The target is the conserved repeat domain protein from Saprospira grandis, possibly only one domain of it, and the binder is a nanobody. Both chains are numbered sequentially from the first residue shown.

Target sequence: MQDSSIVVKMEKPRNAAAPTAFTPNNDGNNDRFFIQGDEKVEQVLVFRVYDRWGELVYEGVDLDPNDPQQGWDGSFKGKPMNSGVYAWYAEVLYIDGETAVIKGAVNLLR

Starting nanobody: QVQLQESGGGLVQAGGSLRLSCAASGNKDDLILMGWYRQAPGKEREFVAAIIDTGITDYADSVKGRFTISRDNAKNTVYLQMNSLKPEDTAVYYCASIISGYWGQGTQVTVSS

This is the structural model for those sequences.
Amino acid sequence: MQDSSIVVKMEKPRNAAAPTAFTPNNDGNNDRFFIQGDEKVEQVLVFRVYDRWGELVYEGVDLDPNDPQQGWDGSFKGKPMNSGVYAWYAEVLYIDGETAVIKGAVNLLR
Amino acid sequence: QVQLQESGGGLVQAGGSLRLSCAASGNKDDLILMGWYRQAPGKEREFVAAIIDTGITDYADSVKGRFTISRDNAKNTVYLQMNSLKPEDTAVYYCASIISGYWGQGTQVTVSS
Repeated sequence: MQDSSIVVKMEKPRNAAAPTAFTPNNDGNNDRFFIQGDEKVEQVLVFRVYDRWGELVYEGVDLDPNDPQQGWDGSFKGKPMNSGVYAWYAEVLYIDGETAVIKGAVNLLR
Repeated sequence: QVQLQESGGGLVQAGGSLRLSCAASGNKDDLILMGWYRQAPGKEREFVAAIIDTGITDYADSVKGRFTISRDNAKNTVYLQMNSLKPEDTAVYYCASIISGYWGQGTQVTVSS
């Protein structure tokens, strides 16, 4: 947005993100991969994780941000997935009613 | 829309080296996770290596220790350094944006015995 001669106060940035790595080894730390957000994030409408071939290995819908139990435990069809890089995609709903798509990658470490 | 252009393929004797390049353009989110795949005649396409924009890498077992994937985020270019090449590495090599599902047109690598 181009400011002319008067500083217009902007709303604080709306931040939703995910970690770049997690360690699903059941030690109580970083065992789950989930969407995190600030107070402007109302809901995660969809959250998907894909393997190196583009196969869907996790999907959640209508999730709460910042809730590890509403995230991926690093397994698919009852089996732990291998260490490596995975792609993820999420659609996030903000408290003002707007939505955004965010996406990235995560390193699963065992 | 993502656009990918591979280069650097060619003919090389076994034991030699090649460096492939993949010039990429598009939405930066679609370029976060980039990879190299290869397909030999009569075979299925197989995974070779992948790299996240943070520099974290992943490799197929068949190329570990011989191939190195890297990237230059300022140039939106991904590289595959292939050392100790073997005749079984002969294939068309494809660059891919894994998140977006887009592929380049491929570059031929031929390793003679």

Every structure and every verdict on binding below comes from computation; nothing here has been measured.

### I99H

The first candidate changes one residue in CDR3, the binder's third loop: I99H. The predicted effect is strongly positive, and H99 is carried forward in the new current lead.

In the starting design, I99 rests against the target's K103 and G104, offering only a greasy surface. H99 keeps its contact with K103, reaches A87, and hydrogen-bonds to the backbone of W88 and G104. Nearby, the binder's I32 gains contact with K103, L33 with Y86 and I98 with A87, while L33 gives up A105. A likely reason for the gain is that histidine combines a ring that can pack with polar atoms that can hydrogen-bond, which isoleucine lacks.

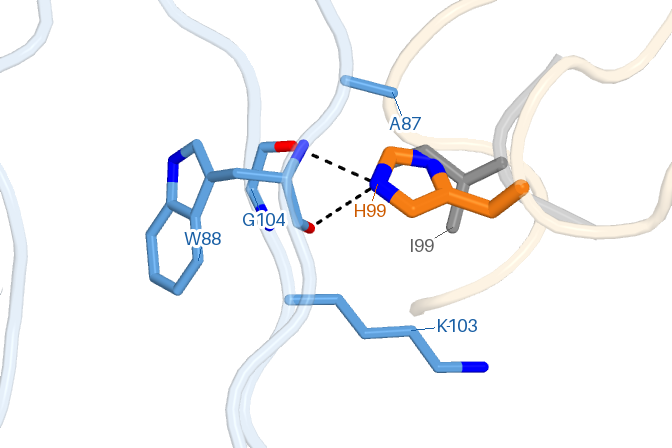
Close-up of I99H with the target's A87, W88, K103 and G104; the old side chain is gray, the new one orange and the target's residues blue. Dashes in these pictures mark polar contacts in a single prediction; the text goes by what most predictions agree on, which may be fewer bonds.

### L33Q/I56V/I98V

This candidate makes one change in each of the three binding loops: L33Q in CDR1, I56V in CDR2 and I98V in CDR3. Predicted affinity decreases sharply, and the current lead stays as it was.

In the lead, L33 packs against the target's V85, Y86 and A87, I56 against N107, and I98 against A87. With all three mutations in place, the model no longer settles on a reliable placement, so there are no new contacts to compare. Putting a polar amide at position 33, among largely nonpolar neighbors, may well be part of the problem, but the three changes cannot be separated.

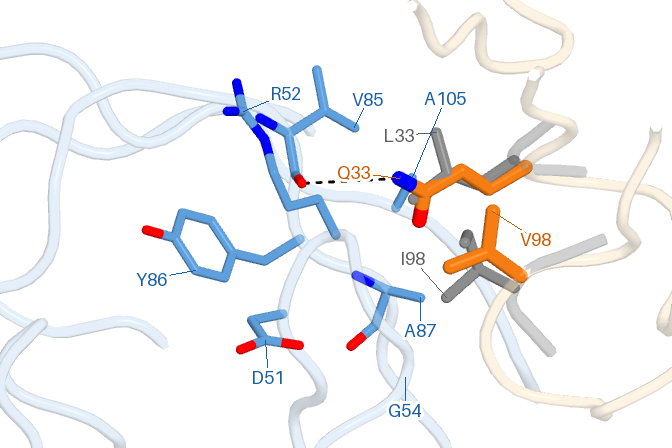
Close-up of L33Q and I98V with the target's D51, R52, G54, V85, Y86, A87 and A105.

### I32Y/L33V/D58E

Two neighbors in CDR1 change, I32Y and L33V, together with D58E in CDR2. This candidate is much less likely to bind, by the model, and is set aside.

In the lead, I32 touches the target's K103 and G104, while L33 covers V85, Y86 and A87. D58 forms a salt bridge with R52, hydrogen-bonds to the backbone of V85 and packs on that same residue. None of this can be traced in the candidate, whose binding pose is uncertain. D58E keeps the negative charge but lengthens the side chain, I32Y adds bulk and L33V removes some. Any of these could upset the fit, and the result does not say which does.

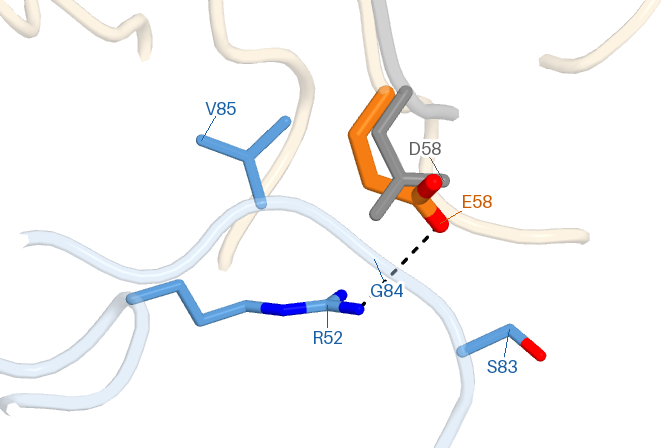
Close-up of D58E with the target's R52, S83, G84 and V85.

### D58G

Here D58 in CDR2 changes alone, to glycine. The mutation is expected to reduce affinity greatly, and D58 remains in the lead.

The aspartate pairs its negative charge with the target's positively charged R52 and also engages V85 through packing and a backbone hydrogen bond. Glycine has no side chain with which to do any of this, and the model finds no dependable pose for the candidate. Because nothing else changes, the predicted loss belongs to this position; the missing charge pairing is a plausible cause.

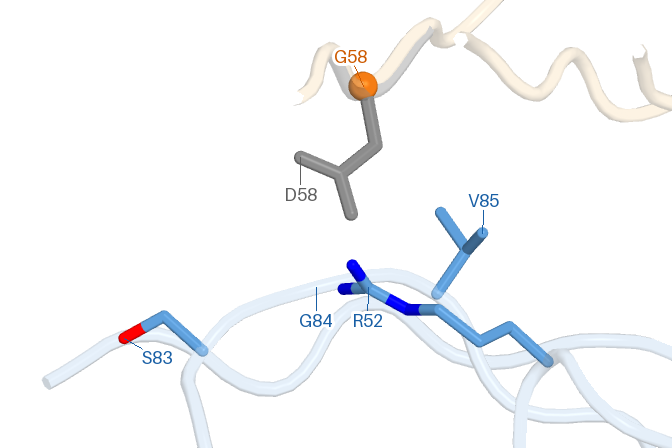
Close-up of D58G, with the variant laid onto the earlier design's pose, and the target's R52, S83, G84 and V85.

### H99T

Position 99 in CDR3 is revisited with H99T. The modelled interaction becomes far weaker, and histidine is retained.

H99 packs on the target's A87 and K103 and hydrogen-bonds to the backbone of W88 and G104. Threonine is also polar, but it is smaller and has no ring. No trustworthy pose emerges, so the fate of each contact is unknown. The result suggests that polarity alone is not enough here, and that the size or ring of histidine matters too.

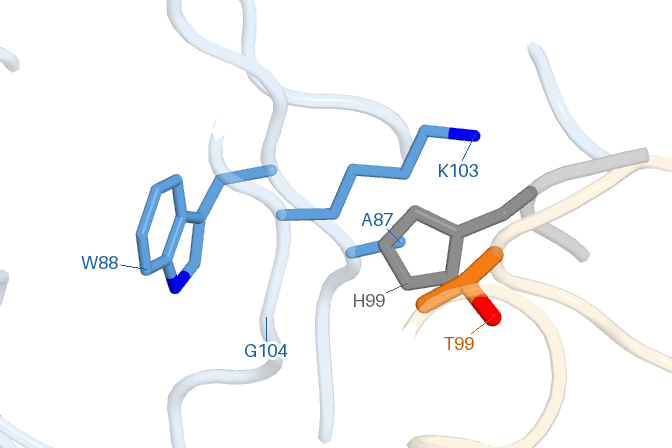
Close-up of H99T with the target's A87, W88, K103 and G104.

### L33V/I98L/H99I

This candidate combines L33V in CDR1 with I98L and H99I in CDR3, the last restoring the starting residue. The predicted effect is strongly negative, and the lead does not change.

The lead's L33 packs on the target's V85, Y86 and A87, and I98 also meets A87. H99 adds its packing on A87 and K103 and its hydrogen bonds to the backbone of W88 and G104. Isoleucine cannot make those side-chain hydrogen bonds, which probably contributes to the loss. Still, the candidate has no clear pose, and the shares of the other two mutations remain unknown.

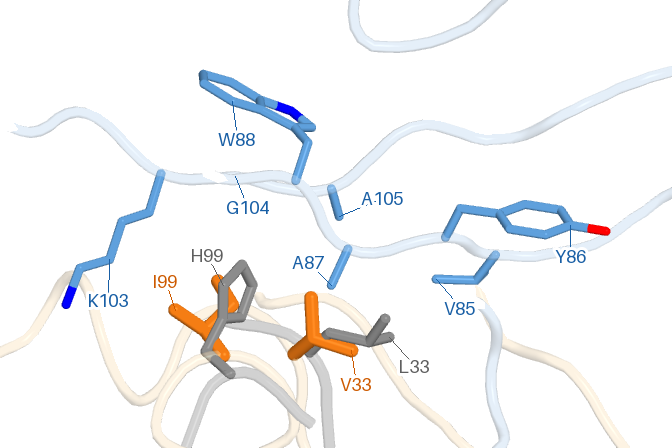
Close-up of H99I and L33V with the target's V85, Y86, A87, W88, K103, G104 and A105.

### L33F

A single mutation in CDR1, L33F, replaces a branched side chain with an aromatic ring. By the model, the candidate is much less likely to bind, so L33 stays.

This time the contacts can be followed. F33 keeps leucine's packing on the target's V85, Y86 and A87 and adds R52. Elsewhere, however, the binder's D29 loses K103 and I56 loses N107. One reading is that the ring brings bulk without any polar group to offset the disturbance, though the contacts alone do not account for so large a drop.

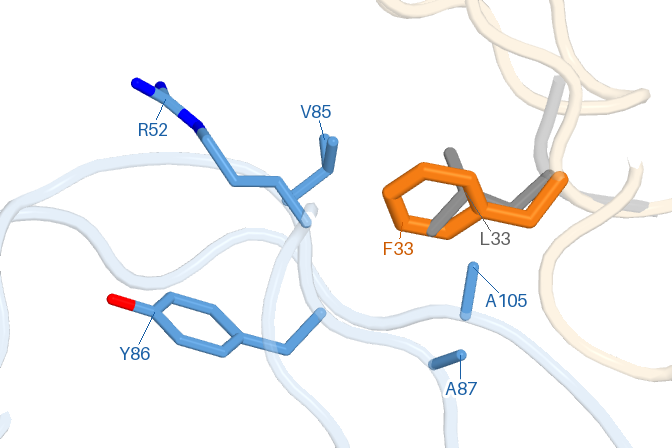
Close-up of L33F with the target's R52, V85, Y86, A87 and A105.

### K28I/I52L/H99L

The next candidate carries K28I in CDR1, I52L in CDR2 and H99L in CDR3. Predicted affinity falls steeply, and none of the three is kept.

K28 has no steady contact with the target, whereas I52 packs on V85 and A105, and H99 makes its usual packing and backbone hydrogen bonds. The candidate's pose is too uncertain to show what replaces them. Leucine at 99 cannot supply histidine's hydrogen bonds, a probable handicap, but the design does not isolate that change from the other two.

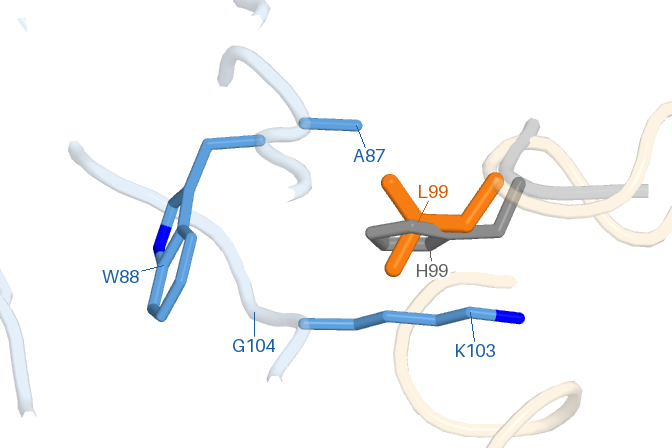
Close-up of H99L with the target's A87, W88, K103 and G104.

### L33Y

Position 33 in CDR1 now receives a tyrosine: L33Y. The mutation is expected to enhance affinity, and Y33 joins H99 in the new current lead.

L33 packs on the target's V85, Y86 and A87. Y33 does the same, adds R52, and hydrogen-bonds to the backbone of V85. The change has costs: the binder's I56 loses its packing on N107, and D58 its packing on V85. Phenylalanine packs on the same four target residues but lacks tyrosine's hydroxyl, so the added hydrogen bond is the likeliest source of the advantage.

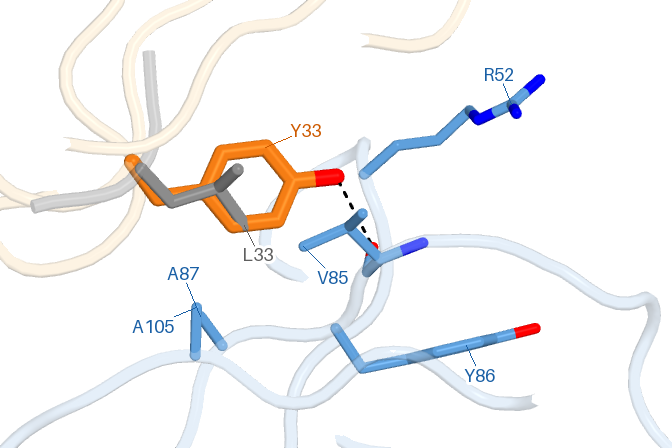
Close-up of L33Y with the target's R52, V85, Y86, A87 and A105.

### I98Y

In CDR3, I98Y exchanges a compact greasy residue for a large aromatic one with a hydroxyl. The predicted effect is strongly negative, and I98 is kept.

I98 packs on the target's A87, a small nonpolar residue. For Y98 the model gives no reliable arrangement, so its contacts cannot be read. The larger side chain may simply fit poorly at this spot.

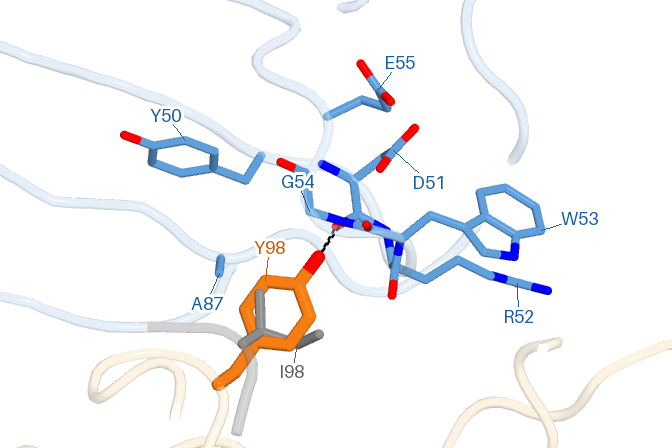
Close-up of I98Y with the target's Y50, D51, R52, W53, G54, E55 and A87.

### I98L

The same position is tested with a much milder mutation, I98L, which only moves the branch point of the side chain. The modelled interaction gets weaker, though not drastically, and the lead is unchanged.

L98 still packs on the target's A87. Around it, the binder's I56 gains N107 and H99 gains G104, but Y33 loses R52, while R45 and W103 both lose W53. Since polarity and size barely change, the different shape of leucine is the probable cause, perhaps through those lost neighboring contacts.

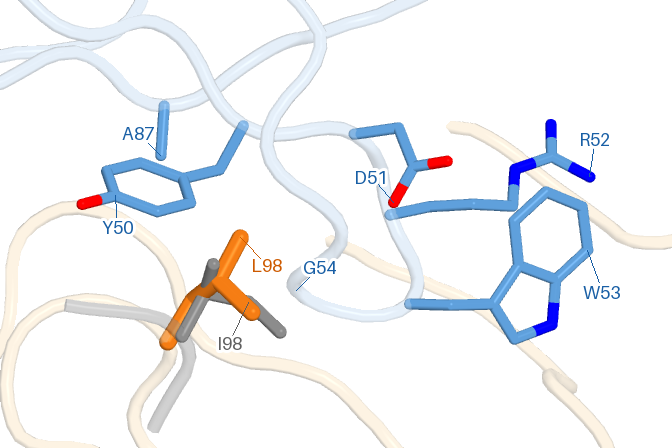
Close-up of I98L with the target's Y50, D51, R52, W53, G54 and A87.

### D29Y/I56L/D58Y

This candidate replaces two acidic residues, with D29Y in CDR1 and D58Y in CDR2, and adds I56L in CDR2. It is far less likely to bind, by the model, and the lead stands.

D29 packs on the target's K103, D58 holds a salt bridge with R52, and I56 makes only marginal contact with V85 and N107. Tyrosine carries no negative charge to set against the basic K103 and R52, which is a reasonable explanation for much of the loss. The pose is unclear, however, and the mutations were not tried separately.

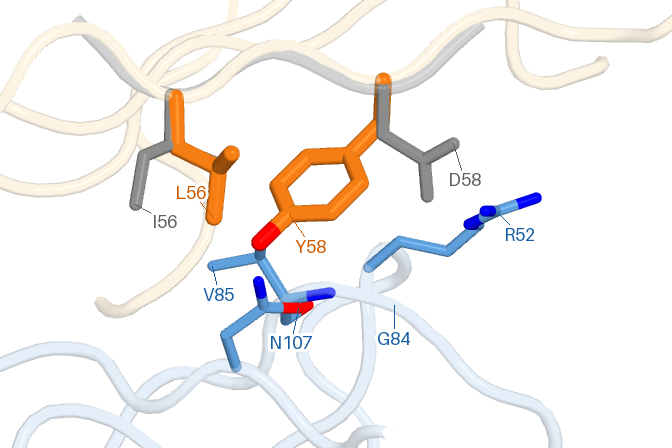
Close-up of D58Y and I56L, with the variant laid onto the earlier design's pose, and the target's R52, G84, V85 and N107.

### D29G/Y33D/I98T

Three contact residues change together: D29G and Y33D in CDR1, and I98T in CDR3. Predicted affinity drops heavily, and the candidate is discarded.

In the lead, D29 touches the target's K103 and I98 touches A87. Y33 packs on R52, V85, Y86 and A87 and hydrogen-bonds to the backbone of V85. The candidate yields no firm pose. Y33D swaps a broad ring for a small charged group beside mostly nonpolar residues, a likely liability, but the combined result cannot assign the blame.

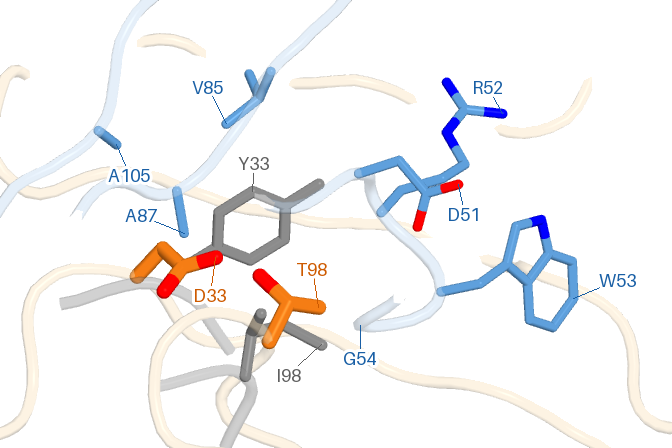
Close-up of Y33D and I98T with the target's D51, R52, W53, G54, V85, A87 and A105.

### I52Y

A single CDR2 mutation, I52Y, places a large aromatic residue in the middle of the interface. It is expected to reduce affinity severely, and I52 remains.

I52 packs on the target's V85 and A105, both modest in size. The model cannot place the tyrosine candidate with confidence. Excess bulk is the simplest explanation for the result, though no contacts are available to confirm it.

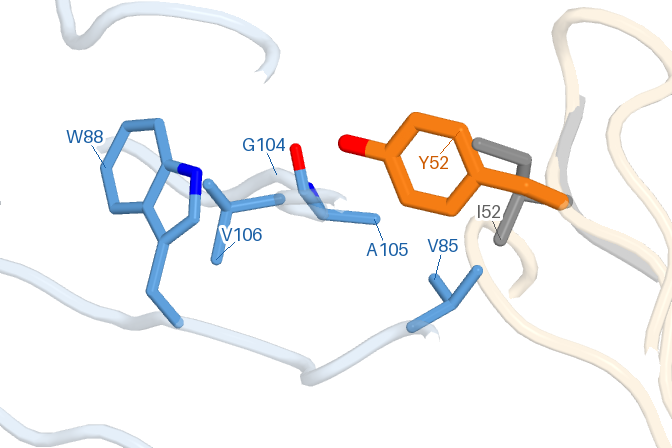
Close-up of I52Y, with the variant laid onto the earlier design's pose, and the target's V85, W88, G104, A105 and V106.

### M34L/I52T/I56G

This candidate joins M34L in CDR1 to I52T and I56G in CDR2. Predicted affinity increases, and all three mutations enter the new current lead.

Position 34 has no steady target contact before or after. T52 preserves isoleucine's packing on the target's V85 and A105 with a smaller, more polar side chain. G56 keeps a marginal touch on V85 but gives up the one on N107. Elsewhere, Y33 loses R52 and the binder's W103 loses W53. The contacts therefore do not explain the improvement, and it cannot be credited to any one of the three.

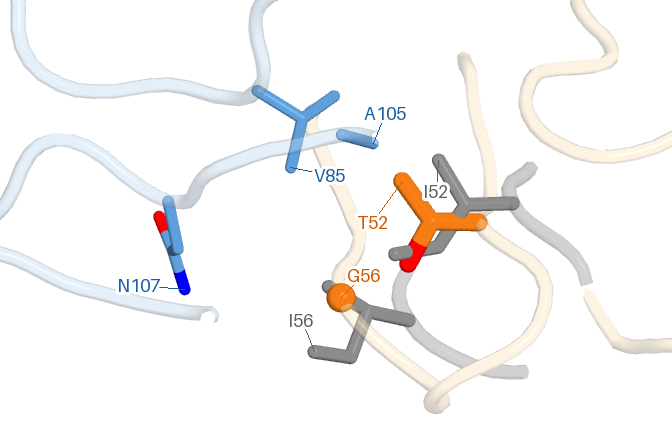
Close-up of I52T and I56G with the target's V85, A105 and N107.

### I98W

Position 98 in CDR3 is given the largest side chain of all, in I98W. The modelled interaction gets weaker, and I98 is retained.

I98 packs on the target's R52 and A87. W98 keeps both, adds Y50 and G54, and hydrogen-bonds to the backbone of D51. The binder's T54 also gains T20, and D58 regains packing and a backbone hydrogen bond at V85. Against this, H99 loses A87. That disturbance may carry a cost, but the contacts do not really explain the decline; a wider footprint is evidently no guarantee of a better prediction.

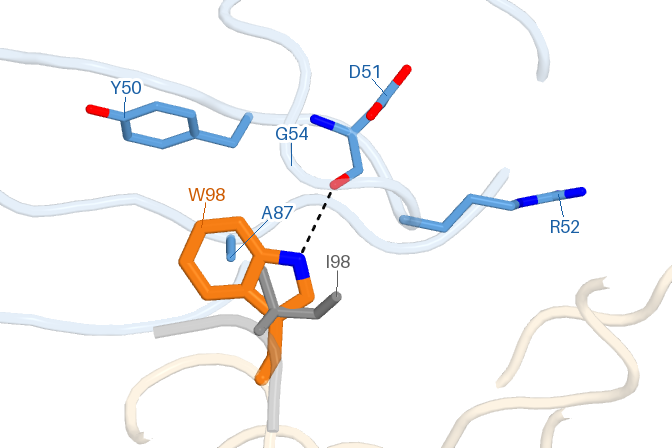
Close-up of I98W with the target's Y50, D51, R52, G54 and A87.

### The best design

The best design overall is the M34L/I52T/I56G candidate, which also carries I99H and L33Y. Its predicted affinity is far above that of the starting nanobody, and its modelled interface is confident.

Final nanobody: QVQLQESGGGLVQAGGSLRLSCAASGNKDDLIYLGWYRQAPGKEREFVAAITDTGGTDYADSVKGRFTISRDNAKNTVYLQMNSLKPEDTAVYYCASIHSGYWGQGTQVTVSS

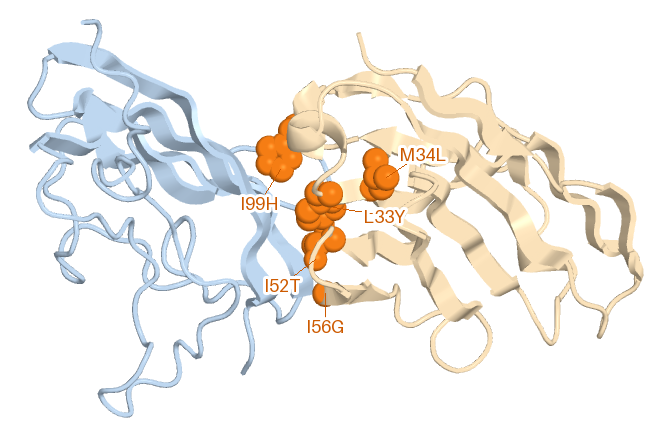
The whole final complex, with the target pale blue, the binder pale orange, and the side chains that differ from the start shown as orange spheres.

### What this target wants from a binder

The predictions favor a binder that lies against the target's V85 to W88 and K103 to A105 strands and pairs with the nearby R52.

Position 99 favors histidine, which packs on A87 and K103 while hydrogen-bonding to the backbone of W88 and G104. Isoleucine and threonine each score worse in single-mutation comparisons; leucine fails only in company. Position 33 favors tyrosine, a ring that packs on V85, Y86 and A87 and also hydrogen-bonds to the backbone of V85. Leucine is weaker and phenylalanine weaker still, while valine, glutamine and aspartate appear only in losing combinations.

Position 58 needs a side chain, and aspartate, with its salt bridge to R52, is the best found. Glycine fails alone; glutamate and tyrosine fail alongside other changes. Acidic D29 and D30 suit the basic K103, though D29 was replaced only in combinations and D30 never.

Position 98 favors isoleucine: leucine and tryptophan weaken the prediction, and tyrosine does so severely. Position 52 should avoid tyrosine's bulk. Threonine there, glycine at 56 and leucine at 34 are favored as a set, with their separate merits unresolved. The framework residues Y37, R45 and F47 lie against R52, W53 or both; they were never varied, so keeping them is the cautious choice.

Overall, the predictions favor side chains that pair snug packing with a well-placed polar group, and they warn against trading that fit for sheer size.